# Nanobody design against a Deinococcus NUDIX hydrolase

Target, a NUDIX hydrolase from Deinococcus: MRQRAAALIYNDHQILLILRRKNGHAYATLPGGGIEDGETPAEAAAREVLEEVNLTVEVGQQVLELDNLNNHEHYFLCRAVRGEMRLGDGPEGIRNSAANSYDPQWVDLSRLDEVNLVPEVLRALVREHAPHLHAPDEVNL

Starting nanobody, numbered sequentially along the chain: QVQLQESGGGLVQAGGSLRLSCAASGSTVSEGIMTWYRQAPGKQREWVATMLSTGQTAYASSVEGRFTLSRDNAKNTVYLQMNSLKPEDTAVYYCNLNRRGVQYWGQGTQVTVSS

Backbone model:
Amino acid sequence: MRQRAAALIYNDHQILLILRRKNGHAYATLPGGGIEDGETPAEAAAREVLEEVNLTVEVGQQVLELDNLNNHEHYFLCRAVRGEMRLGDGPEGIRNSAANSYDPQWVDLSRLDEVNLVPEVLRALVREHAPHLHAPDEVNL
Amino acid sequence: QVQLQESGGGLVQAGGSLRLSCAASGSTVSEGIMTWYRQAPGKQREWVATMLSTGQTAYASSVEGRFTLSRDNAKNTVYLQMNSLKPEDTAVYYCNLNRRGVQYWGQGTQVTVSS
């Protein structure tokens, strides 16, 4: 089974998604990709985010593992520390076309039900880890 | 203090069944992500199954169709029903609660499946 890593990256009330259209089908994914030989899942998450959306991230804790189709996937909470979000120059940027598009977007969490996020279980995951402006209460836990 | 306690492990013949329990205190099981992992001797820890706070579930392909997660909110407990057990299911099973990126672990319960 292929190993993949992906990242949850928040900006205020928004989550970074890759909006896809491929062969007339619209869906959304978290930024991520295959784990390479000699790479940890956390390293792969950081590399894929830089390649796909031009952001350097600090990789936090793994928050989910699952099997999706023929992939075993690792999901990390990440924090962007440098860069401006844009479609990167990696394979996704090279392949980007009208028939097979990759559109990285900050998607407001209030509109999350309007995108076809795949796999579906990620919708709850994204909401579960949404940041709160009142983090001081968490310090006292 | 959040604490998780697994129970229900033991020795069982191949083809048999066990139900593991993960009882939580100090946190509510429905307010985080509950995950079962397992670790056989000399092997890395392996993901088994996850229940999100919504009750949605996902299973490792090696256990799908044989293992079922459920939750009893009144008892603050998540269960792993394990059917059609195989010798390769032999491991220490750990429950994990991930609440807003903070992880809590149980001590583990041994499952041994004999041929």

All structures and binding outcomes here were computed, and none was measured in an experiment.

## The target's acidic residues

The first design combined S53→R in CDR2 with Y59→E. S53 had hydrogen-bonded to target E128, while Y59 had only grazed target D67. This was a much poorer predicted binder than the starting nanobody, which remained the baseline. No reliable pose emerged. Arginine may have been too long for the serine's place, or glutamate may have been repelled by D67, but the two effects could not be separated.

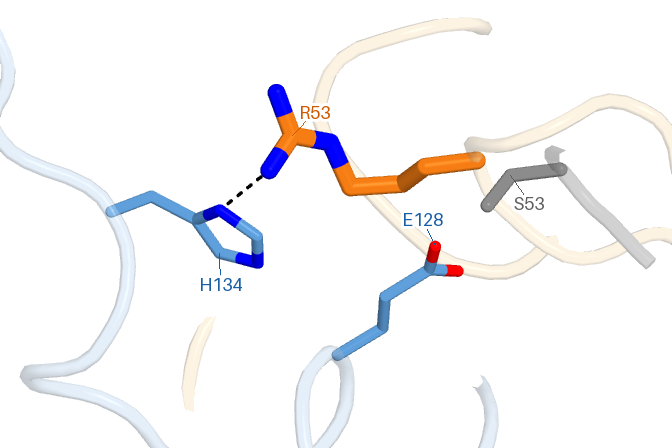
S53→R near target E128 and H134, with the old side chain in gray, the new one in orange and target residues in blue. These views use one predicted model apiece and draw its polar contacts as dashes; the text counts only contacts that most of the models share.

Next came T28→P and R100→L. T28, in CDR1, had made no lasting contact, whereas R100, in CDR3, had formed a salt bridge with target E138. The pair gave a far poorer predicted binder that could not be placed with confidence. Leucine cannot make a salt bridge, although proline might also have disturbed CDR1.

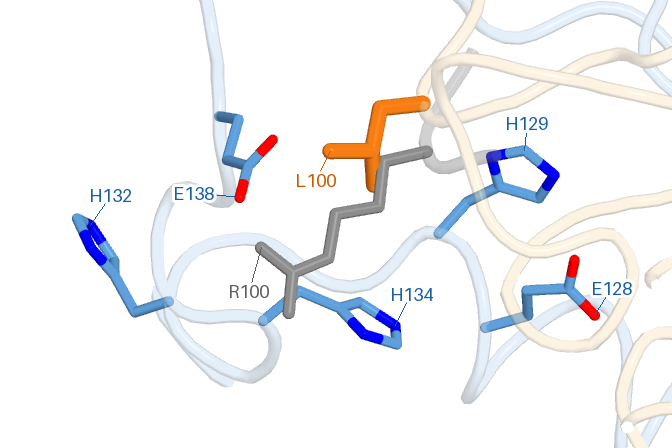
R100→L with target E128, H129, H132, H134 and E138.

## The helix around target L125 and E128

L52→M in CDR2 was paired with N98→V in CDR3. L52 had rested against target V121, and N98 had lightly brushed target Q62, V63, E128 and H129. The result was a better predicted binder, and both replacements entered the baseline.

M52 reached target A124 and L125 as well as V121, and V98 packed against target E128 and H129. The pose shifted: binder I33 picked up target L125, binder Y37 hydrogen-bonded to target Q61 and the backbone of Q62, and binder W47 left target L66, D67 and H72. Flexible methionine and compact valine plausibly fitted the helix's nonpolar surfaces more closely, though neither could be credited alone.

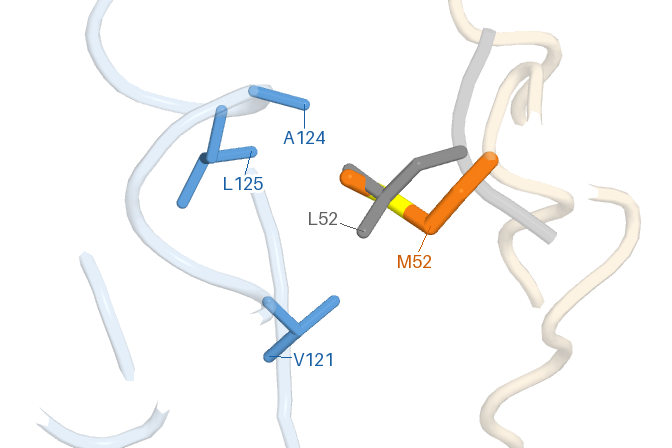
L52→M with target V121, A124 and L125.

R100→L was then made by itself. In the new baseline, R100 lay against target E138 and hydrogen-bonded through its backbone to target E128. The leucine design was a much poorer predicted binder, with no dependable pose. Leucine could in principle keep a backbone bond, so the loss of arginine's reach or charge beside the acidic tail, or a change in loop shape, may have mattered.

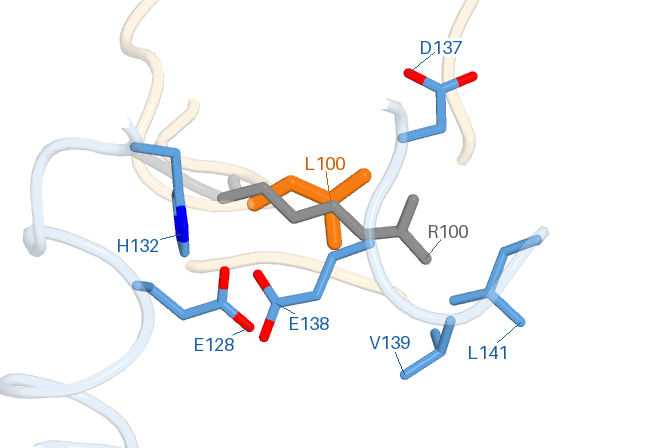
R100→L laid onto the baseline pose, with target E128, H132 and E138 among the residues drawn.

V98→L lengthened the side chain that sat against target E128 and H129. This made a far poorer predicted binder, and its position on the target was uncertain. Both residues are hydrophobic, so shape was the likelier cause: leucine branches farther from the backbone and may have crowded the helix.

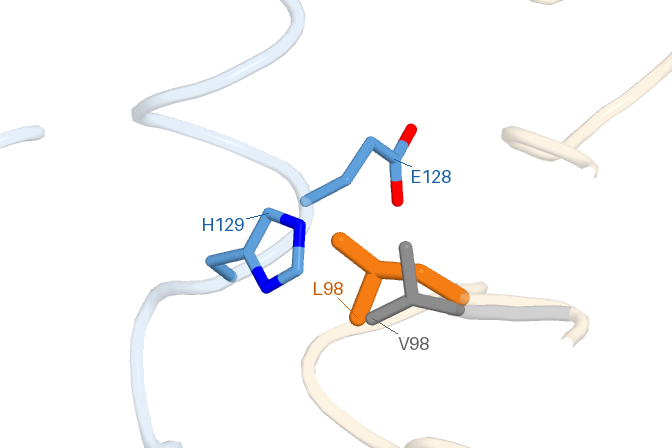
V98→L laid onto the baseline pose, with target E128 and H129.

Another design joined V98→L to R100→K, changing the contact with target E128 and H129 along with the residue that touched target E128 and E138. It too was a much poorer predicted binder without a trustworthy pose. Keeping a positive charge at 100 did not offset L98, but since L98 was damaging alone, this said little about lysine.

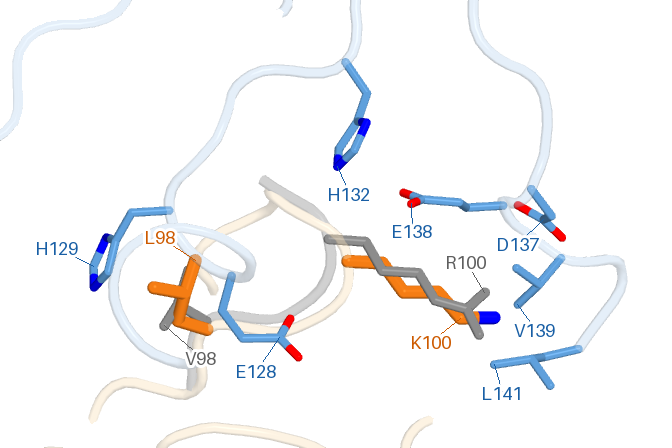
R100→K and V98→L laid onto the baseline pose, with target residues including E128, H129 and E138.

## CDR1 and CDR2 across the helix and strand

I33→N and T50→S made two side chains more polar. I33 had packed against target L125 and E128, and T50 against L64 on a target strand. Together they produced a far poorer predicted binder. The nanobody adopted a different pose, with N33 hydrogen-bonded to the backbone of target V63 and S50 only skimming target L64 and E65. The new bond apparently did not repay the lost packing against the target's leucines.

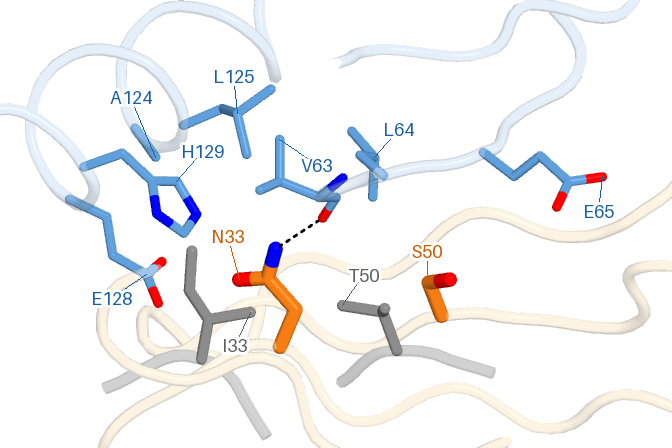
I33→N and T50→S with target residues including V63, L64, E65, L125 and E128.

Within CDR1, E31→K reversed a charge in faint contact with target E128, and I33→G removed the side chain lying on target L125 and E128. The design was a much poorer predicted binder and had no convincing pose. Lysine might have been expected to suit these acidic surroundings, but any benefit could have been hidden by glycine's loss of packing and added flexibility.

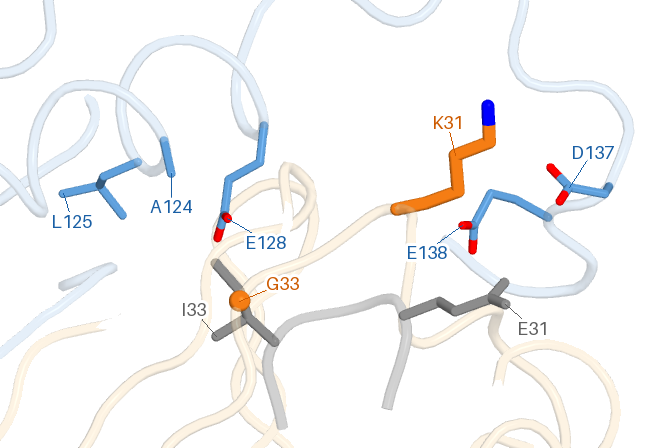
I33→G and E31→K with target A124, L125, E128, D137 and E138.

## CDR3 and the target's C-terminal tail

Q56→L accompanied R100→M. Q56, in CDR2, had scarcely reached target V121, while R100 still contacted target E128 and E138. A far poorer predicted binder resulted, with no reliable placement. Methionine offers a long, flexible chain without arginine's charge, which may have been inadequate here, though L56 could also have been responsible.

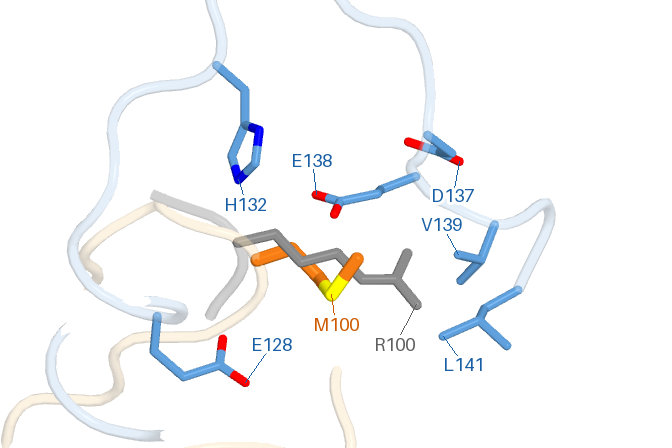
R100→M laid onto the baseline pose, with target residues including E128, D137 and E138.

R100→P replaced the same arginine alone, at the site of the backbone bond to target E128 and the packing against target E138. This design was a better predicted binder, and it became the baseline.

P100 packed against target E128 and L133. Binder V98 lost its contact with E128, and binder G101 lost a backbone-to-backbone hydrogen bond with that residue. Positive charge at 100 was therefore dispensable, yet the leucine result showed that hydrophobicity was not enough. Proline's ring restricts the backbone, and it may have held CDR3 in a shape suited to the target loop while supplying a compact surface for L133.

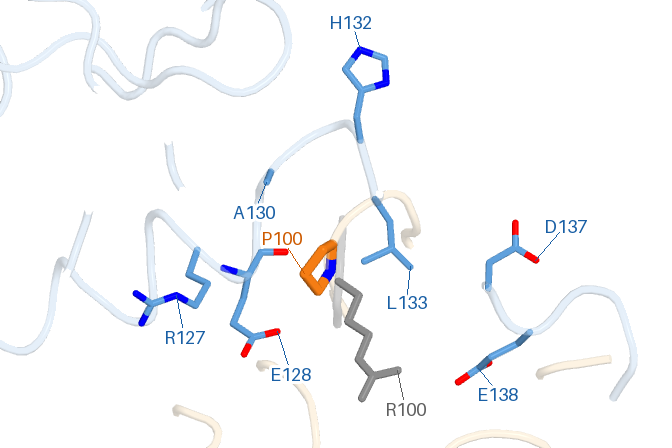
R100→P with target residues including E128, A130, L133 and E138.

P100→V and G101→Y altered adjacent CDR3 positions. P100 had touched target E128 and L133, and the backbone of G101 had hydrogen-bonded to that of target A130. The combination was a much poorer predicted binder whose pose was unresolved. Valine lacks proline's ring, and tyrosine cannot easily take all the backbone angles open to glycine, so either could have reshaped the loop.

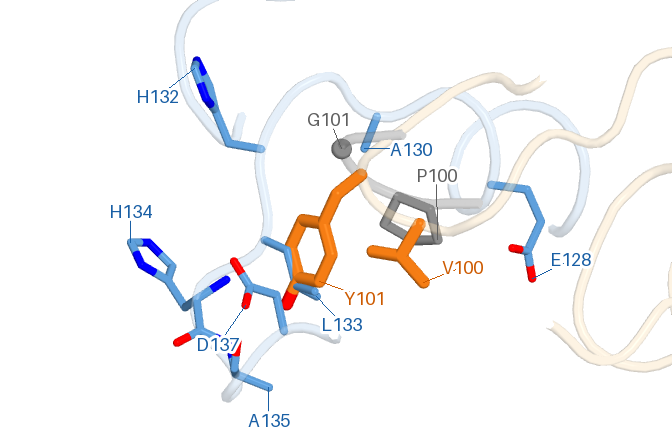
P100→V and G101→Y laid onto the baseline pose, with target residues including E128, A130 and L133.

## The rim and center of the interface

G32→K and A58→Y enlarged two small residues. G32 had been in slight contact with target E128, and A58 with target L64 and E65. This was a far poorer predicted binder. In a different pose, K32 formed a salt bridge with target D137, and Y58 packed against target L66 and V121. These contacts looked attractive individually, but making room for them may have cost the overall fit.

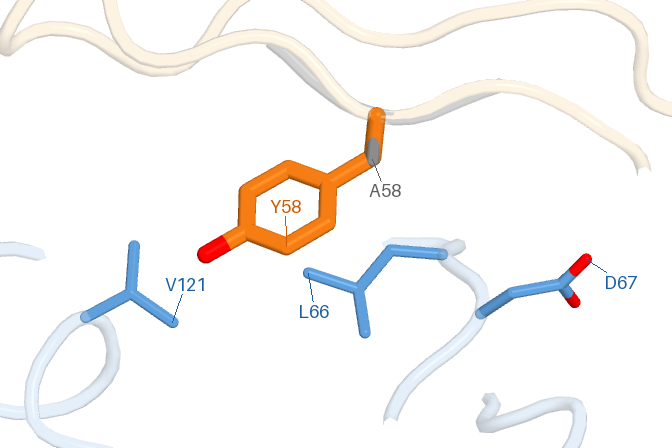
A58→Y with target L66, D67 and V121, the old binder laid onto the new pose.

V98→Q put a longer, polar side chain where valine packed against target H129. The outcome was a much poorer predicted binder. The pose changed, with Q98 hydrogen-bonding to the backbone of target Q62 and lying against target V63. As with leucine, the site seemed ill suited to anything longer than valine.

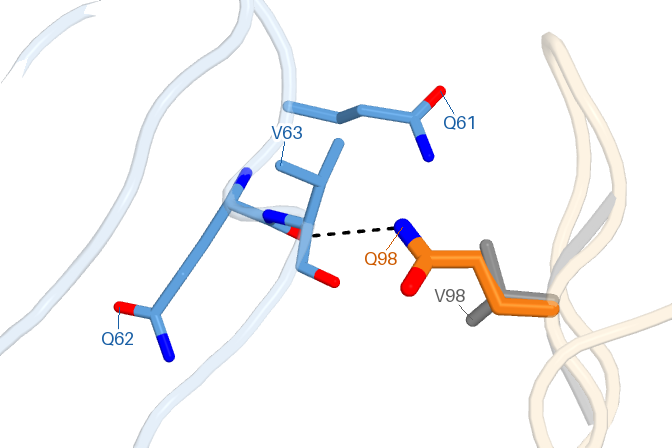
V98→Q with target Q61, Q62 and V63, the old binder laid onto the new pose.

I33→S was combined with Q103→Y in CDR3. I33 had covered target L125 and E128, and Q103 had hydrogen-bonded to target Q61. They yielded a far poorer predicted binder. Binder S33 and S53 both hydrogen-bonded to target E128, and Y103 packed against and hydrogen-bonded to target H129. However, binder W47 lost its bond to the backbone of target V63. The new polar contacts probably could not replace isoleucine's packing, although Y103 may have shared the blame.

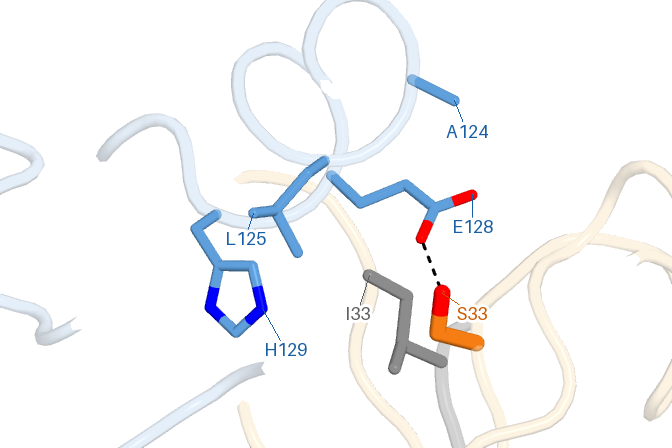
I33→S with target A124, L125, E128 and H129.

G26→R changed a CDR1 residue that had no persistent contact with the target. The design was a much poorer predicted binder. R26 made no stable contact either, so the interface offered no explanation. An indirect effect on the shape of CDR1 was possible.

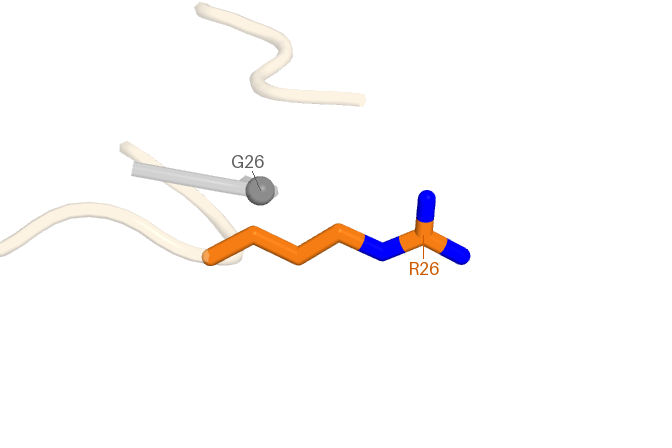
G26→R, with no target residue near enough to be drawn.

## CDR3 around target H129 and A130

V98→L was revisited in the baseline containing P100, where valine packed only against target H129. Once again it gave a far poorer predicted binder with no dependable pose. Seeing this with either arginine or proline at 100 strengthened the inference that leucine's shape did not fit.

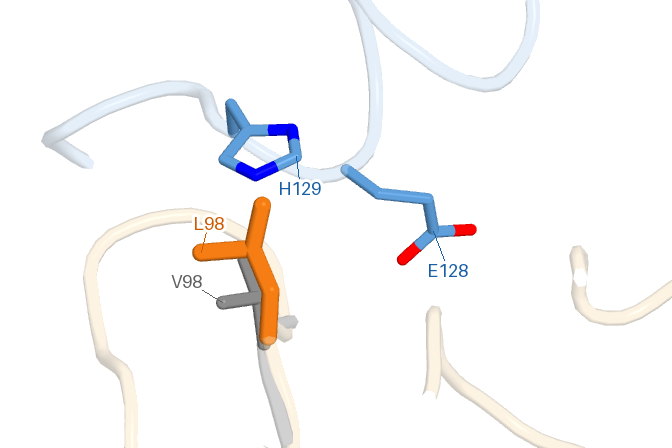
V98→L laid onto the pose of the P100 baseline, with target E128 and H129.

G101→T added a side chain to the residue whose backbone bonded to that of target A130. This single replacement made a much poorer predicted binder, which could not be confidently positioned. Threonine branches right beside the backbone, and it may have blocked the close approach or the turn that glycine allowed. The same reasoning would apply to the earlier tyrosine.

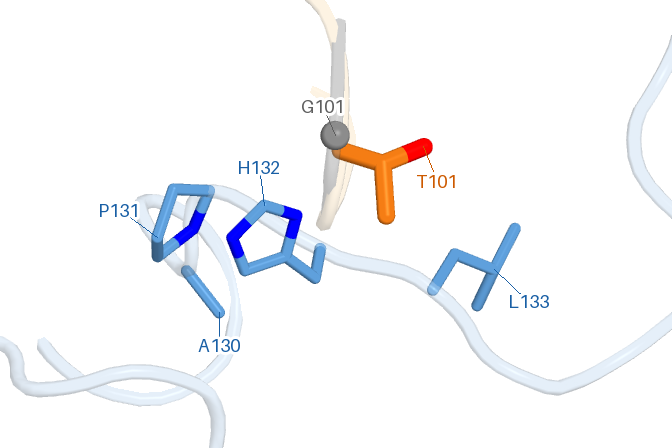
G101→T laid onto the baseline pose, with target A130, P131, H132 and L133.

V98→T was paired with R99→Y. V98 had rested on target H129, while R99 had only brushed target E128 and A130. The design was a far poorer predicted binder. T98 kept the H129 contact and Y99 grazed E128, but binder W47 lost its hydrogen bond to the backbone of target V63. Threonine is nearly valine's shape, so its hydroxyl may have been unwelcome, but the loss of charge at 99 was an equally possible cause.

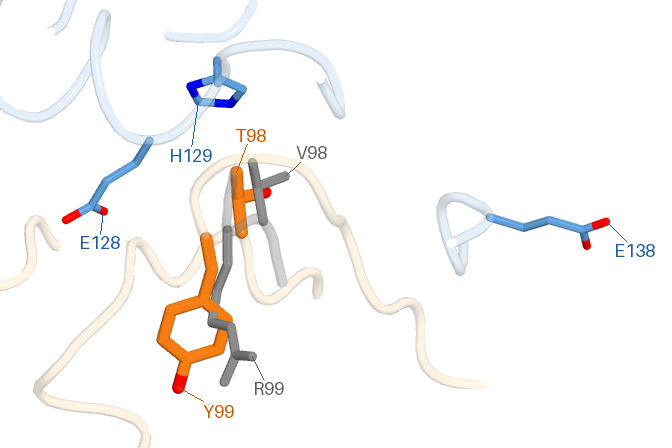
V98→T and R99→Y with target E128, H129 and E138.

## What the target wants from a binder

The best design carried L52→M, N98→V and R100→P. It was a much better predicted binder than the starting nanobody, and its interface was modelled with confidence.

Its sequence: QVQLQESGGGLVQAGGSLRLSCAASGSTVSEGIMTWYRQAPGKQREWVATMMSTGQTAYASSVEGRFTLSRDNAKNTVYLQMNSLKPEDTAVYYCNLVRPGVQYWGQGTQVTVSS

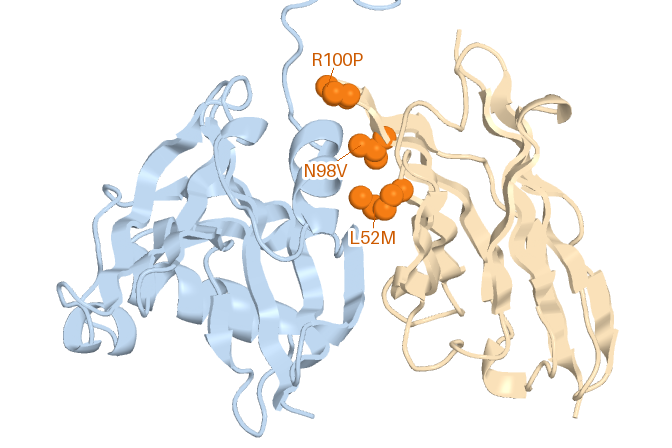
The whole final complex, with the target in pale blue, the binder in pale orange and the side chains that differ from the start as orange spheres.

Along the target helix, the predictions favor closely fitted nonpolar side chains: binder M52 against V121, A124 and L125, I33 against L125 and E128, and V98 against H129. Position 98 appears to need a small hydrophobic residue, since leucine and glutamine each fared badly alone. Every design that made position 33 polar or removed its side chain also fared badly, though each carried a second replacement.

At the following target loop, the predictions favor a particular CDR3 backbone, with binder P100 against target E128 and L133 and binder G101 bonded to the backbone of target A130.

On the target strand, the modelled interface relies largely on the nanobody's framework. Binder W47 lies along target Q62 to E65 and bonds to the backbone of V63, while binder T50 covers target L64. Binder Y37 bonds to the backbone of target Q62, the backbone of binder S61 bonds to target E65, and binder Q103 and W105 meet target Q61. The framework residues among these were never replaced, so their importance rests on the structure alone.

The predictions argue against lengthening position 98, putting leucine at 100, replacing the glycines at 26 or 101, or trading nonpolar packing for isolated hydrogen bonds. Although this part of the target is acidic, no design that added a positive charge was a better predicted binder, and the preferred changes appear to be those that improve the fit of shapes.